The target is a bacterial blue (type 1) copper domain-containing protein.

Target sequence: MKFTTDRIEVTAGTTVRWTNNDQLQHTVTATDGSWDSGLINPGGSWTHTFTQPGEYSFHCTPHPFMKGVVVVRQP

Starting nanobody: QVQLQESGGGLVQAGGSLRLSCTTSGFTSNIVIMSWFRQAPGEEREFVGAINLRRNLIYYADSVKGRFTISRDNAKNTFYLQMNSLKTEDTAVYYCAAMSYDSSTGESSDYWGQGTQVTVSS

Modelled complex:
């Protein structure tokens, strides 16, 4: 079980949307805890706007081995 | 050394209540996520609920929502799972798990307790 896209590259100011196309509930949760979707039901989605450049690791709290990263570049 | 110790499990009749505890010790970096999981014999480990301590966000699996409540006591370094209106399908070994984050290194680490048995009889 893995995120469909486990590496996301955007520029600062970009809003990212995660959509759950699976039959299980998932979260997108920053590994430093700073953002967290809570449970996203099948067919649901969640958005987050990245304002600061950096690399932001995340995982699914119900499925902790599901991991990804958002790379945020300067505009 | 980092430890998570669950306690409070036992045998209870359907419709009853139990409170599980997860006592934490030995952490040198901040716990940012605290989760409860359960595993019945022959089944995969199932998510029960979590608290994100930086967001003050608590969420629960649908199977337990409205019946289970996560709370904490910072003075005792303890997290609780209050389980009400228990059903036989809640029978499982319950585990607490913690994700810590070290802001100086940017590294996160996962820790798991040993589990406590909850048995719900009809």

All structures and binding changes described here are computed predictions, not experimental observations.

Problem: What does isoleucine in place of Arg55 (numbered sequentially along the chain) do in the binder's CDR2 loop?

Solution: It is predicted to boost binding, and this variant becomes the baseline. Isoleucine keeps arginine's contacts with the target's Ser34 and Trp35 and adds Asp36. Elsewhere, binder Tyr101 gains target Thr31, while binder Val32 loses target Gly33. The arginine forms no salt bridge, so a compact hydrophobic side chain may do the same packing job more economically.

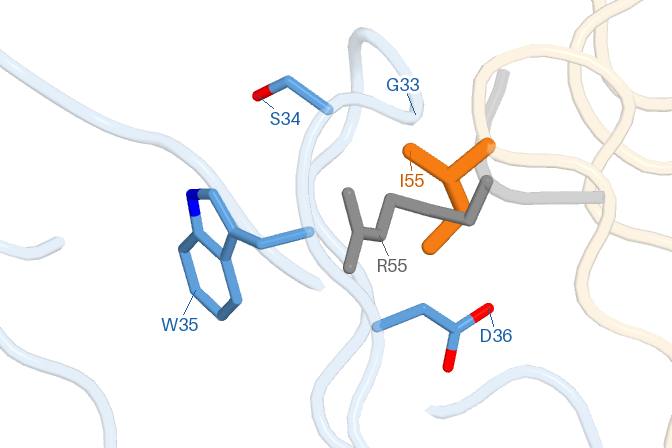
Isoleucine (orange) in place of Arg55 (gray), with target Gly33, Ser34, Trp35 and Asp36 in blue. Only one of the repeated predictions is pictured each time, with dashes for its possible hydrogen bonds; the text counts only contacts that most of the models share.

Problem: How does arginine in place of Asn52, also in CDR2, fare?

Solution: Predicted affinity decreases sharply. In the baseline, Asn52 hydrogen-bonds to the target's Gly33 backbone and to Asp36. The variant cannot be placed reliably on the target, so its contacts are unknown, but arginine is probably too long to reproduce those bonds.

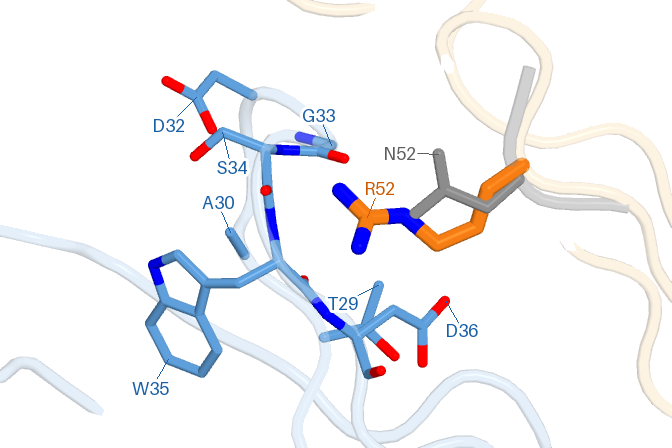
Arginine in place of Asn52, overlaid on the baseline pose near target Gly33 and Asp36.

Problem: What about aspartate in place of Ala50 in the same loop?

Solution: This mutation is expected to hurt badly. Ala50 only grazes the target's Thr61, and with aspartate no convincing complex emerges. A likely reason is that the larger, charged group must shed water in a tight space with no partner to compensate.

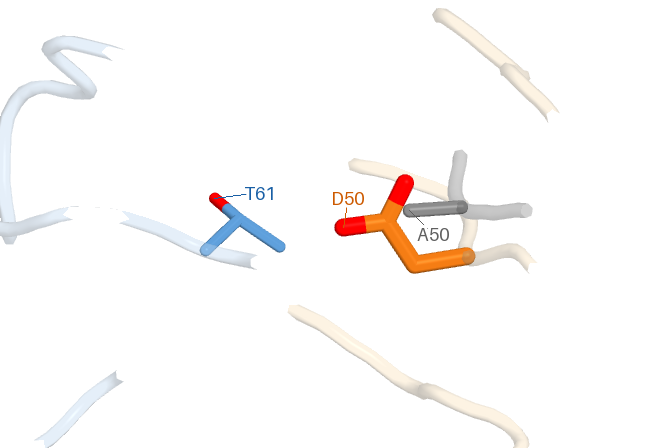
Aspartate in place of Ala50, beside target Thr61.

Problem: What happens with isoleucine in place of Thr28 in CDR1, together with arginine in place of Met99 in CDR3?

Solution: The predicted effect is positive, and both mutations join the baseline. Methionine simply rests against the target's His59, whereas arginine also hydrogen-bonds to it. The binder's framework residue Phe47 picks up target Thr61 too. Position 28 has no lasting contact either way, which makes arginine the more obvious explanation, though the pair does not separate their contributions.

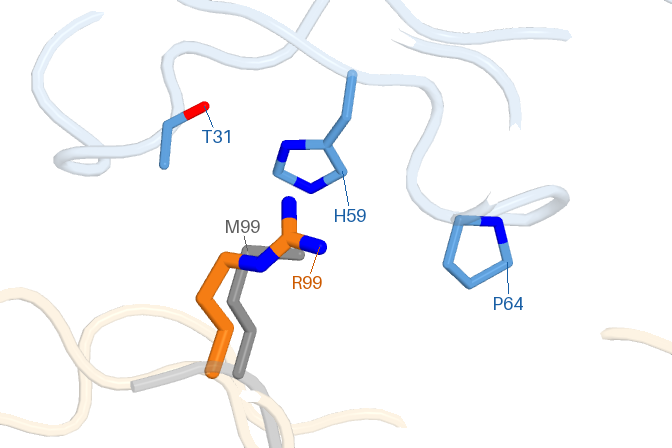
Arginine in place of Met99, with target Thr31, His59 and Pro64.

Problem: How does binding respond to phenylalanine in place of Leu57 in CDR2, plus leucine in place of Arg99 in CDR3?

Solution: The pair is predicted to diminish binding greatly. Phenylalanine keeps Leu57's contact with target Asp36 and adds Gly38. Leu99 touches target Thr31 but gives up His59, hydrogen bond included, and binder Tyr59 stops packing against target Thr61. The new ring may disturb Tyr59, but either mutation could be responsible.

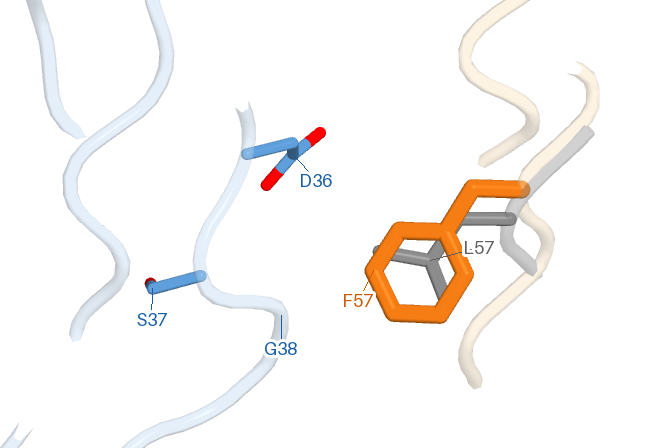
Phenylalanine in place of Leu57, next to target Asp36, Ser37 and Gly38.

Problem: What comes of tyrosine in place of Val32 in CDR1?

Solution: Predicted affinity decreases. Valine touches only the target's Asp32, while tyrosine also reaches Thr31, Gly33 and His59 and hydrogen-bonds to the Thr31 backbone. However, binder Ile33, Phe47 and Asn52 lose their packing against target Thr29, Thr61 and Gly33, respectively. The large ring seems to win its contacts by unsettling the rest of the interface.

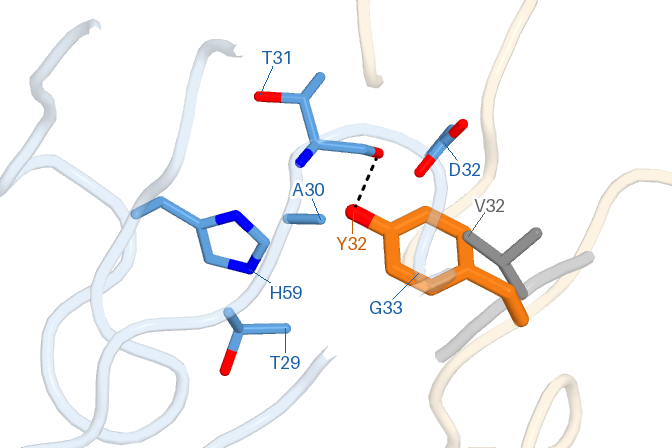
Tyrosine in place of Val32, among target Thr31, Asp32, Gly33 and His59.

Problem: What if CDR2 carries valine in place of Asn52 and phenylalanine in place of Tyr59?

Solution: This is expected to reduce affinity substantially. Both new side chains still touch the target, but Asn52's hydrogen bonds to target Gly33 and Asp36 vanish, as do Tyr59's to target Asp36 and Thr61. Position 59 also packs less widely. Covering the charged Asp36 while removing its partners is plausibly costly, although neither mutation is tested alone.

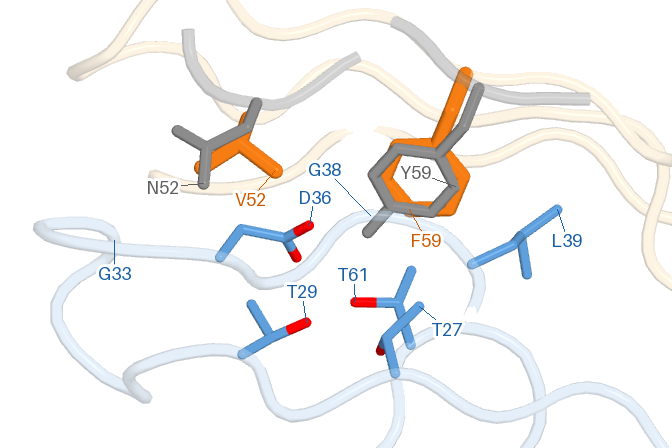
Valine in place of Asn52 and phenylalanine in place of Tyr59, with target Thr27, Gly33, Asp36, Leu39 and Thr61.

Problem: Where do serine in place of Arg99 and aspartate in place of Glu107, both in CDR3, leave the design?

Solution: Predicted affinity is about the same, and the baseline stays. Serine only brushes the target's His59, without arginine's hydrogen bond, and position 107 has no steady contact in either form. Binder Val32 and Ile55 regain target Gly33 and Trp35, respectively, which may compensate. The bond to target His59 therefore looks dispensable.

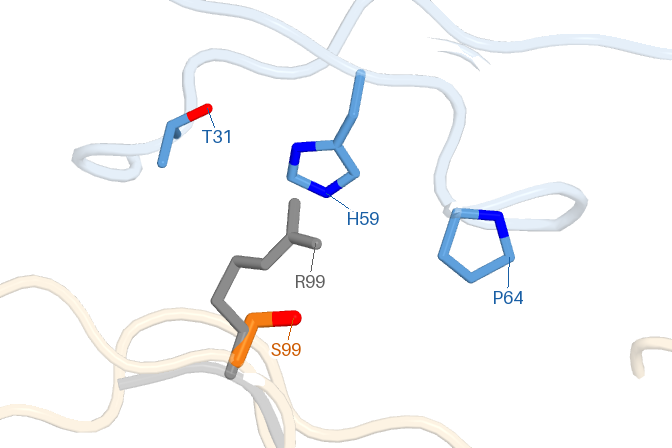
Serine in place of Arg99, with target Thr31, His59 and Pro64.

Problem: Back in CDR2, what does phenylalanine in place of Ile55 do?

Solution: The predicted effect is negative. The ring keeps target Asp36 and trades Ser34 for Trp35, while binder Phe47 and Asn52 lose their packing against target Thr61 and Gly33, respectively. Hydrophobicity alone is apparently not enough here, and isoleucine's smaller size may let the other residues sit better.

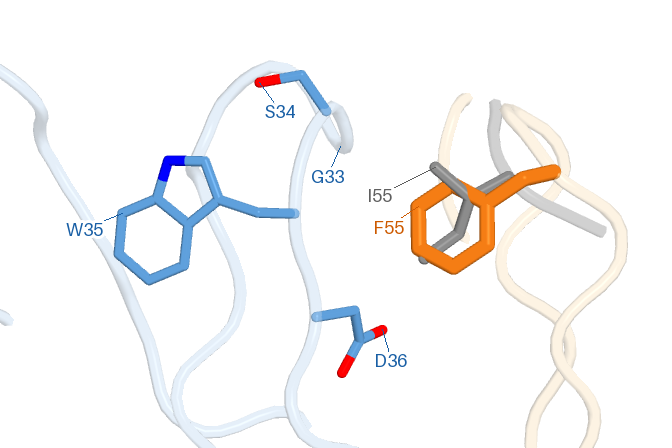
Phenylalanine in place of Ile55, beside target Gly33, Ser34, Trp35 and Asp36.

Problem: What follows from tyrosine in place of Arg54 in CDR2 and isoleucine in place of Arg99 in CDR3?

Solution: Together they are predicted to diminish binding severely, and no trustworthy bound structure results. In the baseline, Arg54 forms a salt bridge with target Asp32 and hydrogen-bonds to its backbone, while Arg99 bonds to target His59. Since serine is tolerated at 99, losing Arg54 is a tempting explanation, but a branched isoleucine could fit poorly in its own right.

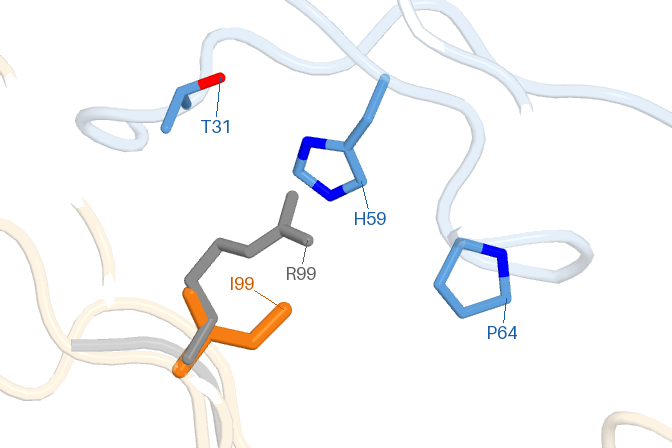
Isoleucine in place of Arg99, overlaid on the baseline pose with target Thr31, His59 and Pro64.

Problem: How does aspartate in place of Asn56 in CDR2 compare with the baseline?

Solution: The predicted effect is neutral, so asparagine stays. Neither side chain holds a contact with the target, which probably explains why a negative charge is tolerated between two interface residues.

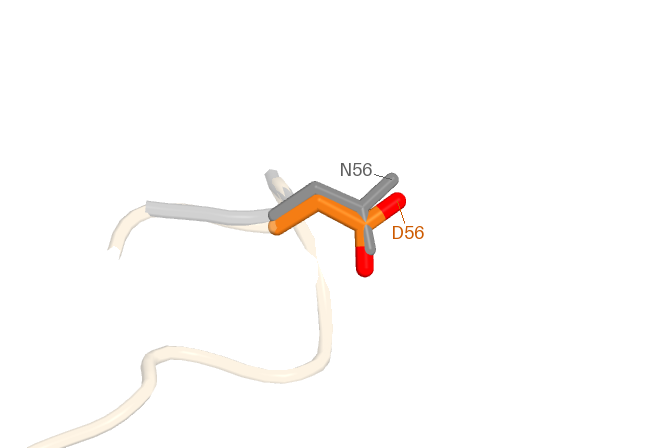
Aspartate in place of Asn56, with no target residue close enough to show.

Problem: What about threonine in place of Ile33 in CDR1, combined with arginine in place of Asn52 in CDR2?

Solution: Predicted affinity decreases steeply. Arg52 forms a salt bridge with target Asp36, hydrogen-bonds to the Ala30 backbone and lies against Thr29. But asparagine's bond to target Gly33 is gone, and threonine lacks Ile33's contact with target Thr29. Arginine alone also fares badly, suggesting that a new salt bridge cannot replace asparagine's close fit.

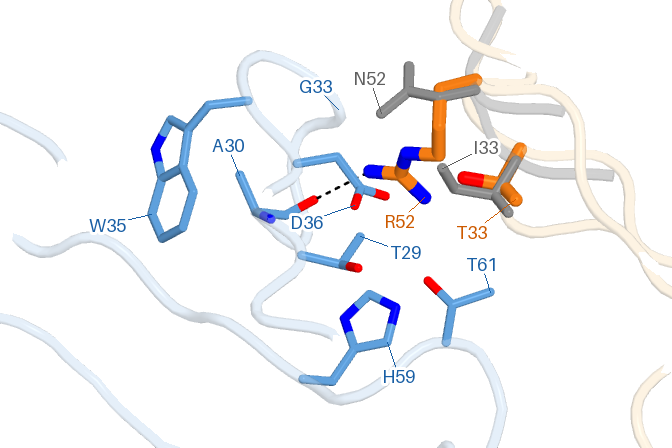
Arginine in place of Asn52 and threonine in place of Ile33, with target Thr29, Ala30, Gly33 and Asp36.

Problem: What is the effect of valine in place of Met34 in CDR1?

Solution: Predicted binding is essentially unchanged, and methionine is kept. Neither residue engages the target, and this position usually points into a nanobody's core. Binder Ile33 and Phe47 slip off target Thr29 and Thr61, respectively, so those contacts alone may matter little.

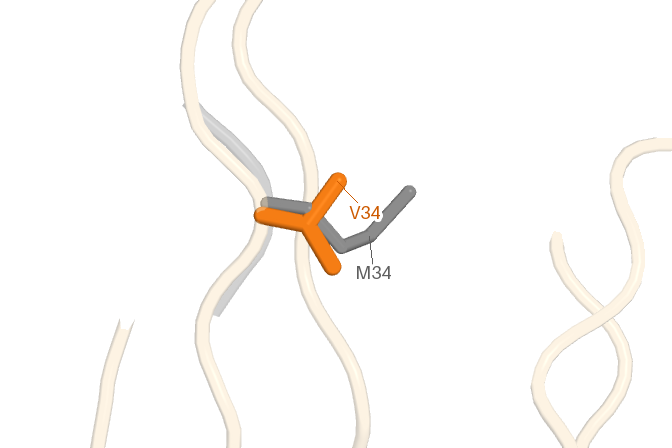
Valine in place of Met34, with no target residue near enough to draw.

Problem: How does CDR3 take to proline in place of Arg99?

Solution: It is expected to hurt a great deal. Proline cannot make arginine's hydrogen bond to target His59, and the variant has no dependable binding pose. Serine lacks that bond too, so the likelier cause is proline's rigid ring and missing backbone NH distorting the base of the loop.

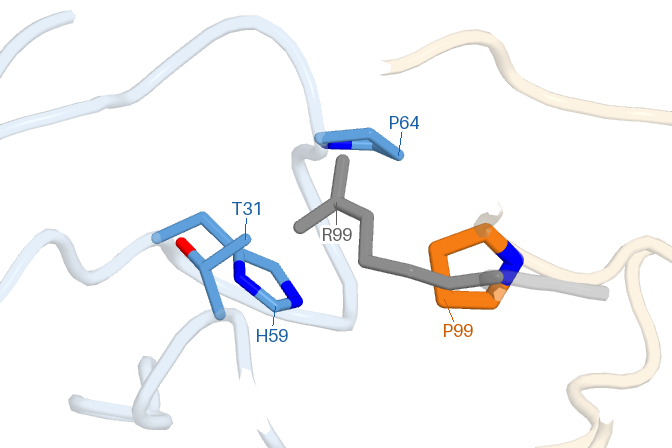
Proline in place of Arg99, overlaid on the baseline pose with target Thr31, His59 and Pro64.

Problem: Further along CDR3, what does tyrosine in place of Asp110 do?

Solution: It is expected to enhance affinity, and it enters the baseline. Aspartate makes no steady contact, whereas tyrosine settles against the target's Pro64 with no contacts lost elsewhere. Aromatic rings often stack well on proline, which may account for the gain.

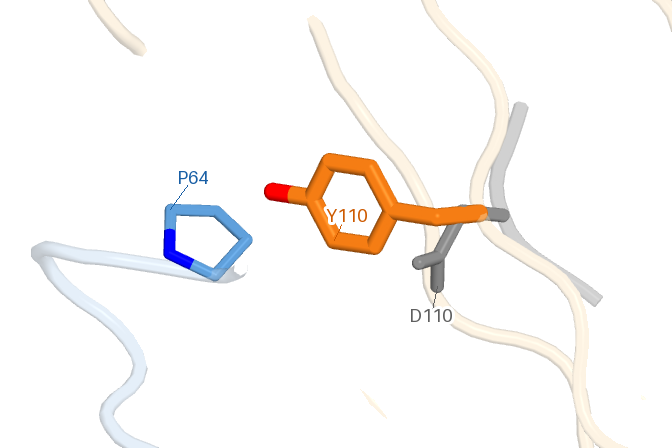
Tyrosine in place of Asp110, beside target Pro64.

Problem: What does aspartate in place of Glu107 in CDR3 do on its own?

Solution: Predicted affinity holds steady, and the baseline is retained. Neither residue makes lasting contact with the target, and the charge is the same. This supports the idea that the earlier serine at 99 is itself roughly neutral.

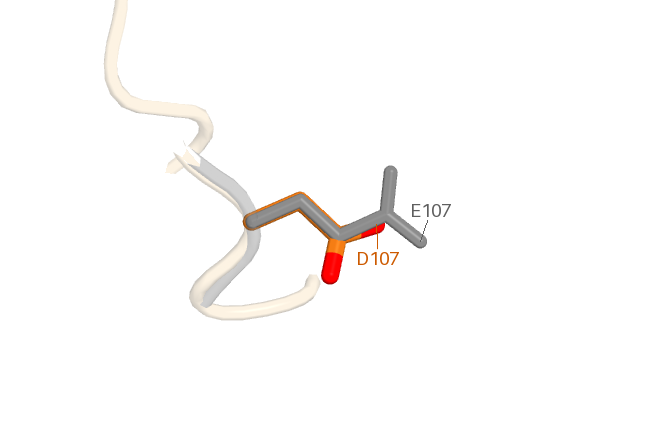
Aspartate in place of Glu107, with no target residue within drawing range.

The best design carries isoleucine in place of Thr28, isoleucine in place of Arg55, arginine in place of Met99 and tyrosine in place of Asp110. Its predicted binding is far better than the starting nanobody's.

Final sequence: QVQLQESGGGLVQAGGSLRLSCTTSGFISNIVIMSWFRQAPGEEREFVGAINLRINLIYYADSVKGRFTISRDNAKNTFYLQMNSLKTEDTAVYYCAARSYDSSTGESSYYWGQGTQVTVSS

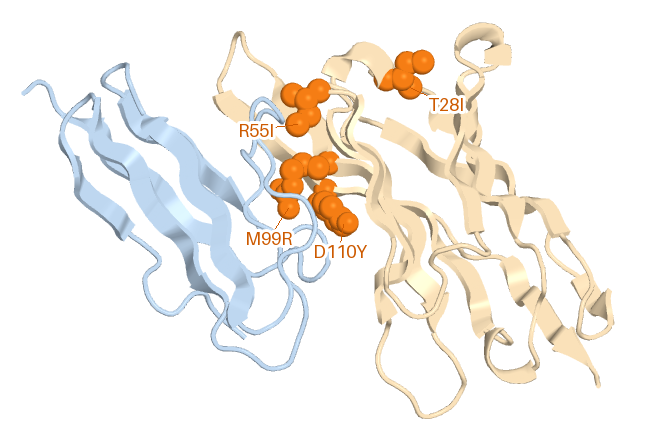
The final complex, with the target pale blue, the binder pale orange and the mutated side chains as orange spheres.

The predictions favor a binder that meets the target's loop from Asp32 to Asp36 with well-placed polar groups in CDR2. That means a short asparagine at 52 for target Gly33 and Asp36, a tyrosine at 59 for target Asp36 and Thr61, and an arginine at 54 for target Asp32. In the final model, Arg54 keeps its hydrogen bond to that backbone, though not its salt bridge. The case for positions 54 and 59 rests on contacts and paired mutations, so it is less certain.

Around this polar center, they favor modest hydrophobic side chains: valine at 32, alanine at 50, isoleucine at 55 and perhaps leucine at 57. Aromatic rings suit the target's prolines, with binder Phe37, Phe47 and Tyr110 together covering Pro62 and Pro64. Binder position 99, facing target His59, accepts arginine or serine, while positions 34, 56 and 107 tolerate the mild changes tried.

The predictions argue against aspartate at 50, arginine at 52, proline at 99, bulky rings at 32 or 55, and stripping target Asp36 of its hydrogen-bond partners. New contacts are expected to help most when they leave the existing fit intact.